A nanobody against an Xcc1710-like domain

We start with a 117-residue nanobody, modelled with its three CDR loops against a largely helical patch on an Xcc1710-like domain-containing protein from Betaproteobacteria. All structures and binding outcomes here are predictions, with no experiment behind them.

The target sequence, possibly one domain of the protein: MKLHLHDASGQNAITGHGPGYIQINGARMSQPLIVTPDTLISPWAAPAFEALRFADFSELLALKPALVVFGSGATFAFPATPILAAFSQARIGFDVMDTAAACRTYNVLMSEGRNVAAALYV

The starting binder: QLQLVESGGGLVQAGGSMRLSCAASGSLGDYFVGWHRQAPGKQRELVAAIFDDLKIYDDSVKGRFTISRDNTKNTVYLQMNSLKVEDTAVYYCARLRKEGRRLVYYWGQGTQVTVSS

Numbering is sequential along each chain and follows no antibody scheme. In CDR1, Phe32 rests on target Ser58, Leu61 and Ala62. In CDR2, Leu54 and Ile56 meet target Phe54, while Asp58 pairs with target Arg53. CDR3 gathers Leu96, Leu103 and Tyr105 around target Glu59, and reaches the target's loops through Lys98 and Arg101. We compare each design with the best so far, called the reference.

1. Here we examine Asp30→Asn + Leu96→Tyr + Lys98→Gly + Leu103→Asp. Predicted binding is greatly diminished. In the reference, the two CDR3 leucines cover target Glu59, Ala62 and Leu63, and Lys98 pairs with target Asp38. This design cannot be placed reliably. An aspartate near target Glu59 might be repelled, but we cannot separate the four edits.

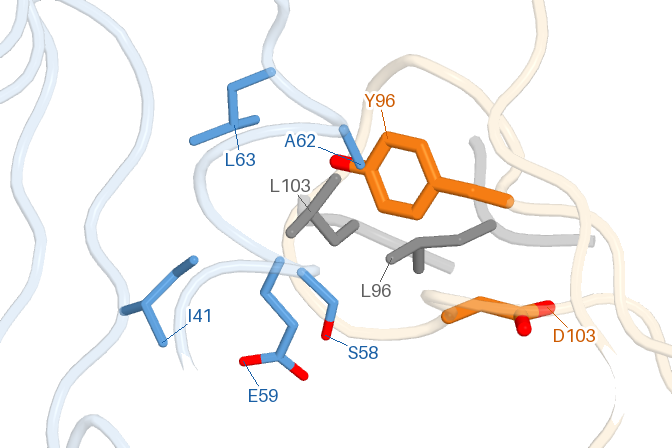
Leu96→Tyr + Leu103→Asp are overlaid on the earlier pose near target Glu59, Ala62 and Leu63, with old side chains gray, new ones orange and target residues blue. Dashes in these pictures mark polar contacts in a single prediction; the text counts only contacts that most of the models share.

2. The binder bearing Phe51→Tyr + Leu54→Ile + Asp58→Tyr + Leu103→Val is predicted to fall far short of the reference. In CDR2, Tyr51 settles against target Leu61 and Ile92, but Ile54 loses target Phe54, and Tyr58 gives up the salt bridge to target Arg53. The shorter Val103 keeps only target Leu63. Together, the losses may outweigh the gain.

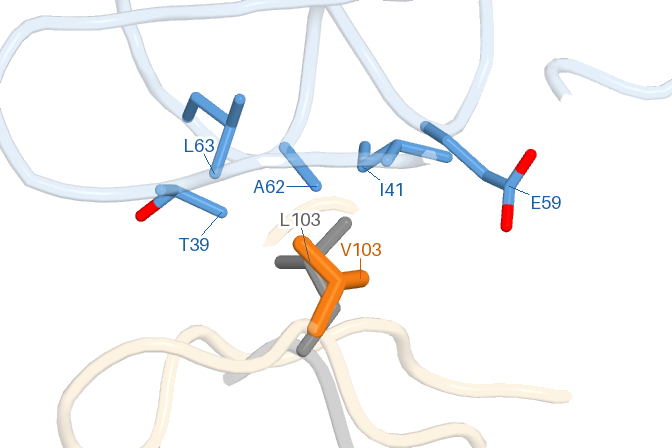
Leu103→Val is shown with target Ile41, Glu59 and Leu63.

3. This design carries Phe51→Ile + Lys55→Thr + Lys98→Pro, and it outperforms the reference in predicted binding. Where Phe51 only grazed target Leu61, Ile51 lies against both Leu61 and Lys64, and the binder's neighbouring Asp52 gains a salt bridge to that lysine. Position 55, also in CDR2, makes no lasting contact either way. Pro98 keeps target Leu63 but gives up the bridge to target Asp38. A closer CDR2 fit may compensate. All three edits enter the new reference.

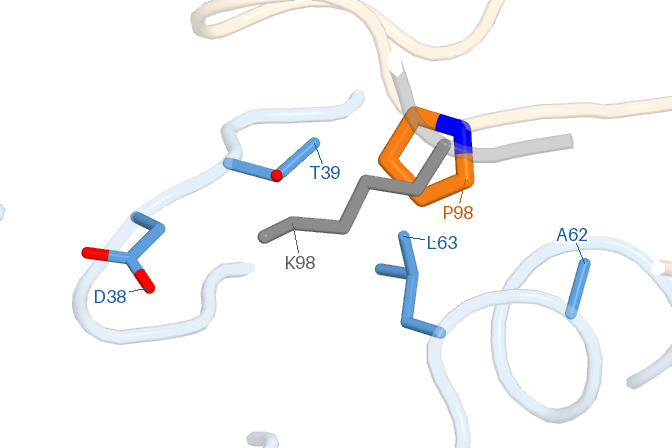
Lys98→Pro is shown with target Asp38, Thr39, Ala62 and Leu63.

4. We evaluate Asp30→Gly + Arg102→Gln. This binder is predicted to bind more strongly than the reference. Position 30, in CDR1, hydrogen-bonds to target Lys64 through its backbone, which glycine also does. Position 102, in CDR3, only brushes target Thr39 before and after. Binder Asp59 gains contact with target Arg53, but otherwise the contacts explain little. We carry both edits forward.

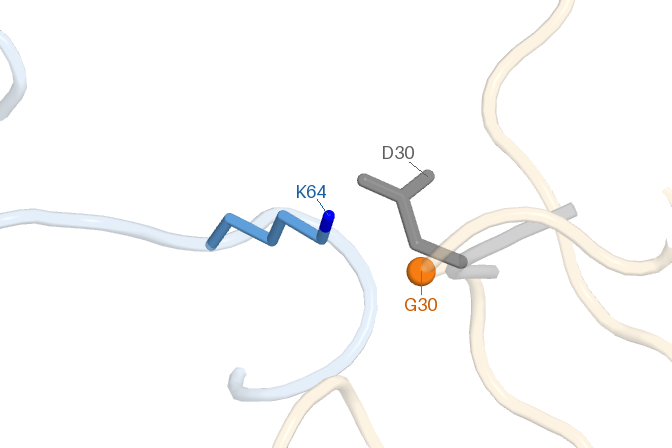
Asp30→Gly is shown beside target Lys64.

5. The Leu54→Val + Leu96→Asn design is expected to bind far less avidly than the reference. There, Leu54 in CDR2 touches target Phe54 and Leu61, and Leu96 in CDR3 touches target Glu59 and Ala62. The new design has no dependable placement. Shortening one hydrophobic side chain and making the other polar may weaken both patches at once.

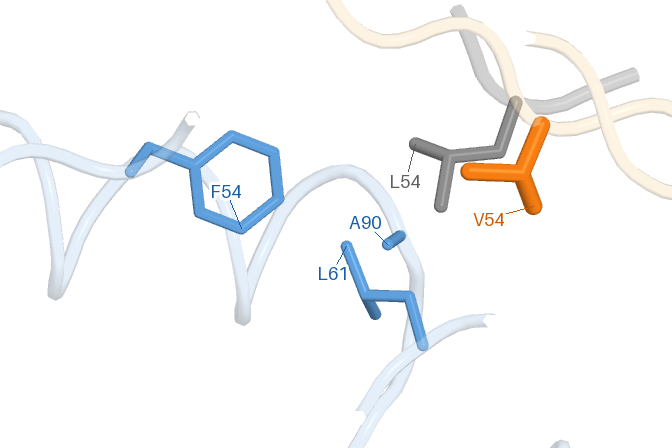
Leu54→Val is shown with target Phe54, Leu61 and Ala90.

6. Here we examine Asp52→Asn + Leu54→Ile + Leu96→Val. Modelled binding is sharply diminished. Neutral Asn52 cannot keep the salt bridge to target Lys64, and binder Ile51 loses that lysine too. Ile54 trades target Leu61 for Ala90, while Val96 just skims target Ala62. The lost charge pair is a plausible cause, though it is not tested alone.

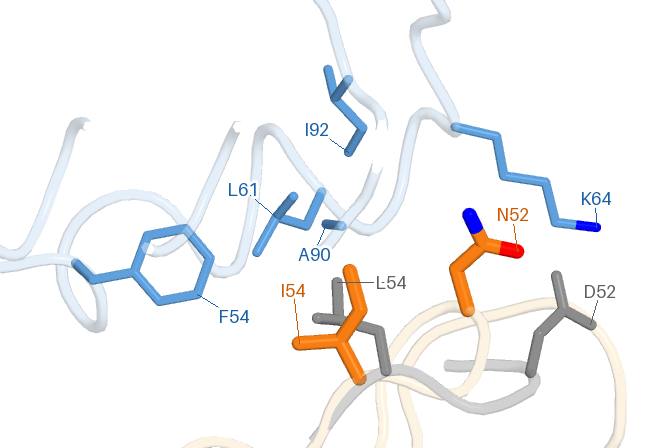
Leu54→Ile + Asp52→Asn are shown with target Phe54, Leu61, Lys64 and Ala90.

7. The binder bearing Tyr31→Ile + Ile56→Thr + Asp58→Ile is predicted to underperform the reference by a wide margin. Tyr31 in CDR1 and Asp58 in CDR2 make only glancing contacts in the reference, whereas Ile56 lies across target Ala55, Ser58 and Leu61. The new pose is uncertain, but a smaller, polar threonine may suit that helical surface poorly.

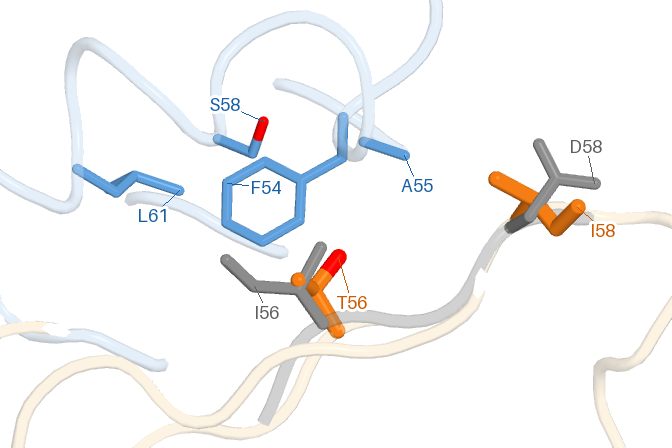
Ile56→Thr + Asp58→Ile are overlaid on the earlier pose near target Ala55, Ser58 and Leu61.

8. This design carries Asp52→Ile + Asp58→Val + Arg101→Asp + Gln102→Met, and it falls far below the reference in predicted binding. The edits remove the charge that pairs with target Lys64, along with the CDR3 arginine that hydrogen-bonds to target Asn12 and the Gly10 backbone. No trustworthy pose emerges. Those losses may contribute, as may bringing Asp101 near target Asp38.

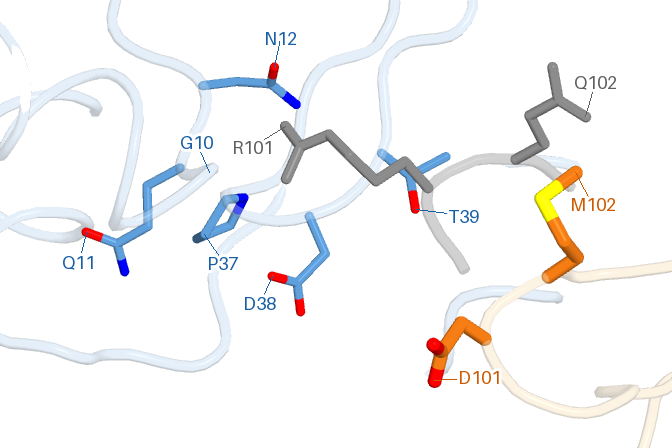
Arg101→Asp + Gln102→Met are overlaid on the earlier pose near target Gly10, Asn12, Asp38 and Thr39.

9. We evaluate Leu54→Ile + Gly100→Lys + Arg101→Met. This binder is computed to bind much more weakly than the reference. In CDR3, Lys100 picks up a hydrogen bond to the target's Gly10 backbone, but Met101 exchanges arginine's hydrogen bonds for contact with target Leu40. Ile54 leaves target Phe54 and Leu61 for Ala90, and binder Tyr105 no longer leans on target Glu59. The interface appears to loosen in several places.

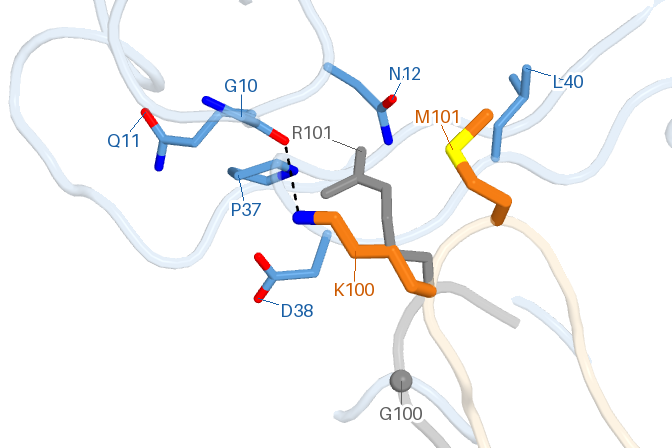
Arg101→Met + Gly100→Lys are shown with target Gly10, Asn12, Asp38 and Leu40.

10. The Ile51→Val + Leu54→Pro + Gly100→Ala design is expected to bind far less avidly than the reference. There, both Ile51 and Leu54 touch target Leu61, while Gly100 only brushes target Asp38. We have no reliable new pose. Proline may distort CDR2 just as valine shortens its reach.

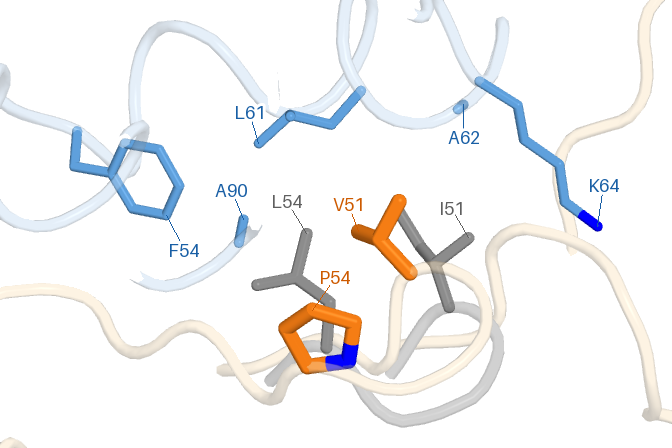
Leu54→Pro + Ile51→Val are overlaid on the earlier pose near target Phe54, Leu61 and Lys64.

11. Here we examine Gly29→Arg + Ile51→Val + Leu54→Ile + Leu96→Val. Predicted binding is diminished. Position 29, in CDR1, makes no stable contact before or after. Val51 keeps target Lys64, and Ile54 meets target Phe54 and Ala90, but both let go of target Leu61. Val96 retains only target Ala62. Poorer coverage of the hydrophobic Leu61 on the target may explain the decline.

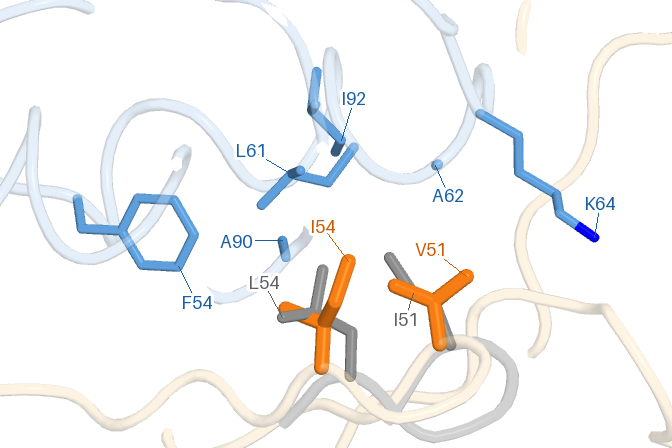
Leu54→Ile + Ile51→Val are shown with target Phe54, Leu61, Lys64 and Ala90.

12. The binder bearing Asp52→Glu + Tyr57→Asp + Asp58→Glu + Pro98→Ser is predicted to trail far behind the reference. There, Asp52 pairs with target Lys64, Pro98 rests on target Leu63, and CDR2 positions 57 and 58 graze target Ala55. Without a credible new pose, we can only suggest that glutamate's extra length misplaces the charge, or that serine gives up proline's rigidity and nonpolar surface.

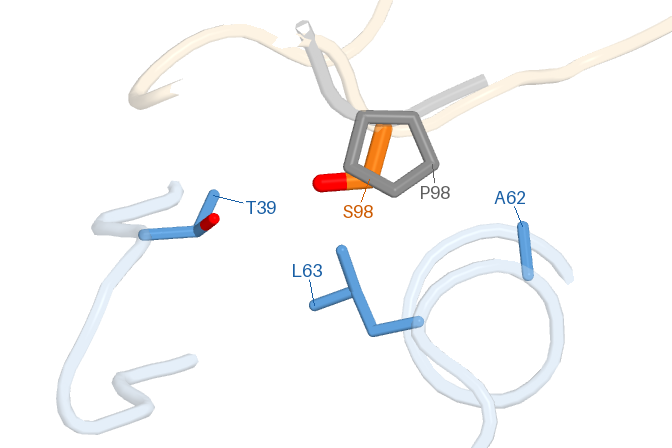
Pro98→Ser is shown with target Thr39, Ala62 and Leu63.

13. This design carries Gly30→Gln + Leu96→Phe, and it underperforms the reference in modelled binding. Gln30 loses the backbone hydrogen bond to target Lys64. Phe96 keeps target Glu59 and Ala62, but binder Ile56 loses target Ser58 and binder Asp59 loses target Arg53. The added bulk may shift the binder, although the contacts do not single out either edit.

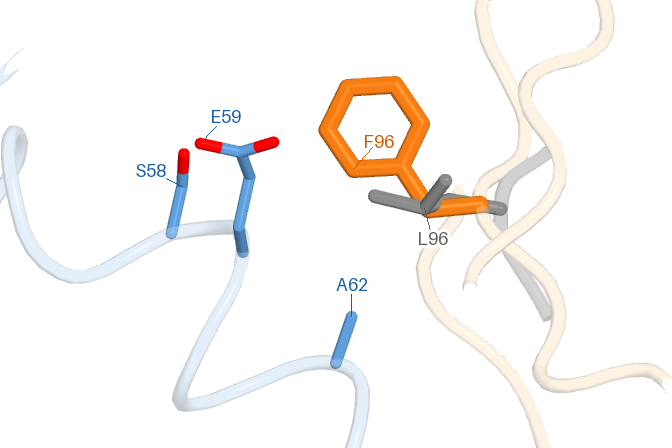
Leu96→Phe is shown with target Ser58, Glu59 and Ala62.

14. We evaluate Ile51→Val + Ile56→Pro + Tyr57→Phe + Arg101→Gly. This binder is predicted to bind more weakly than the reference. Val51 again loses target Leu61, Pro56 swaps target Ala55 and Ser58 for Phe54, and position 57 stays peripheral. Gly101 forms a backbone-to-backbone hydrogen bond with target Leu40, which may only partly replace arginine's bonds to target Gly10 and Asn12.

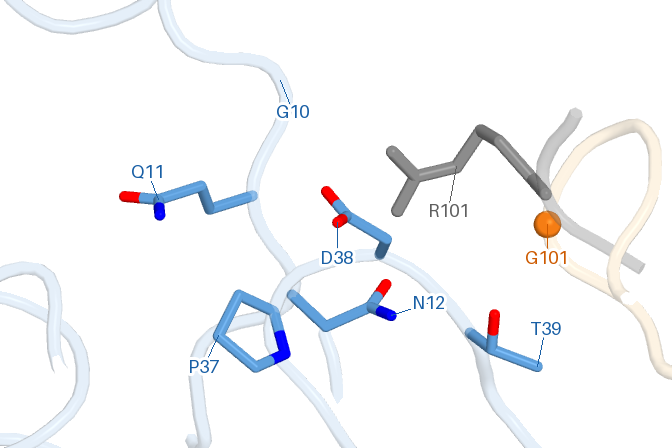
Arg101→Gly is shown with target Gly10, Asn12 and Asp38.

15. The Phe32→Leu + Ile56→Lys + Leu103→His design is expected to bind much less avidly than the reference. These positions, one from each CDR, cover the target's helical face between Ala55 and Ala62 in the reference. The new placement is unresolved. Burying a lysine near target Leu61 could be costly, and histidine makes another contact more polar.

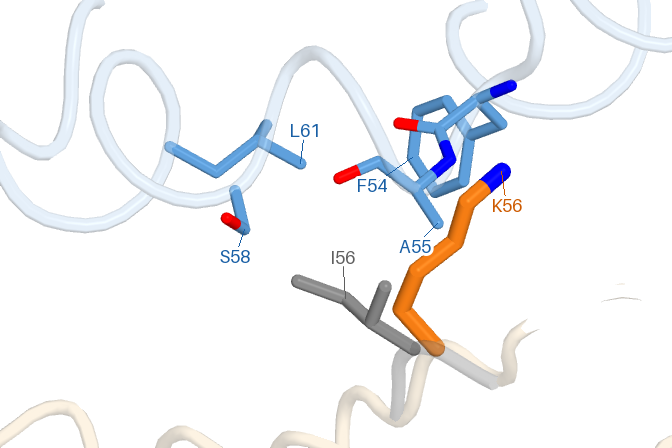
Ile56→Lys is overlaid on the earlier pose near target Phe54, Ala55, Ser58 and Leu61.

16. Here we examine Phe32→Leu + Leu54→Ile + Leu96→Val + Arg97→Gln. Predicted binding is enhanced. Leu32 keeps target Ser58 and Ala62, Val96 keeps target Ala62, and CDR3 position 97 still has no lasting contact. Ile54 now adds target Ala90 while holding both Phe54 and Leu61. Binder Arg101 gains a backbone hydrogen bond with target Leu40, and binder Leu103 regains target Leu63. These gains may outweigh losses such as Gly30's bond to target Lys64. Three of these edits also appear in losing designs, so their value seems to depend on their company. We keep all four.

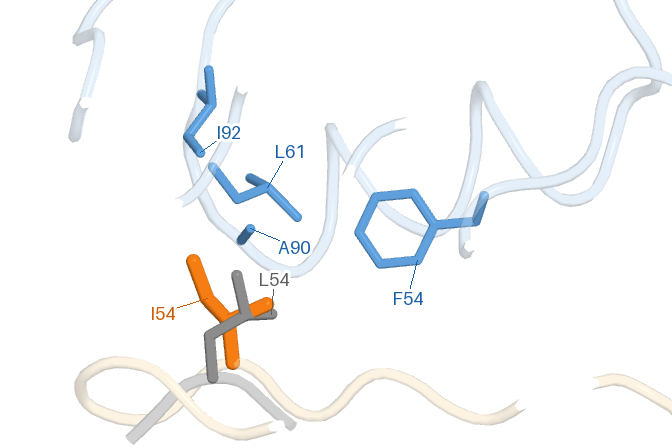
Leu54→Ile is shown with target Phe54, Leu61, Ala90 and Ile92.

Design 16 is the best overall, with a confidently modelled interface and far better predicted binding than the start. It combines the edits of designs 3, 4 and 16.

Its sequence: QLQLVESGGGLVQAGGSMRLSCAASGSLGGYLVGWHRQAPGKQRELVAAIIDDITIYDDSVKGRFTISRDNTKNTVYLQMNSLKVEDTAVYYCARVQPEGRQLVYYWGQGTQVTVSS

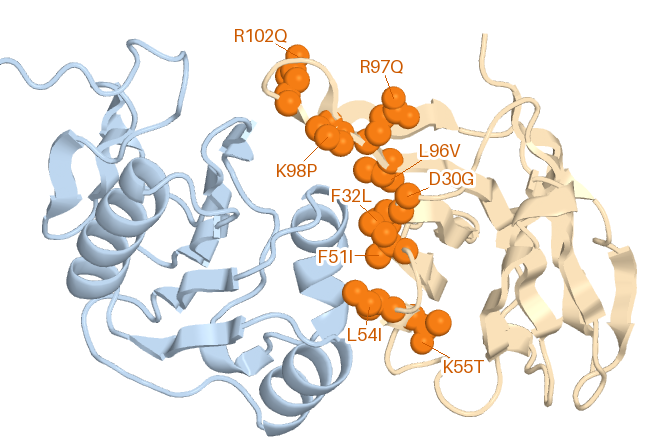
The final complex is shown with the target pale blue, the binder pale orange and side chains that differ from the start as orange spheres.

So what does this target want? The predictions favor medium-sized aliphatic side chains on its helical face. Binder Ile51, Ile54 and Ile56 surround target Leu61, with Ile54 also reaching target Phe54 and Ala90. Binder Leu32 and Val96 cover target Ala62, while Pro98 and Leu103 cover target Leu63.

Around that core, they favor matched polar partners: aspartates at binder positions 52 and 58 for target Lys64 and Arg53, Arg101 for target Gly10, Asn12 and Leu40, and Tyr105 for target Glu59. They argue against polar or charged residues at binder positions 56, 96 and 103, proline at 54 or 56, shortening Ile51, and replacing Asp52 or Arg101. Because every design changes several residues, each of these preferences remains an inference.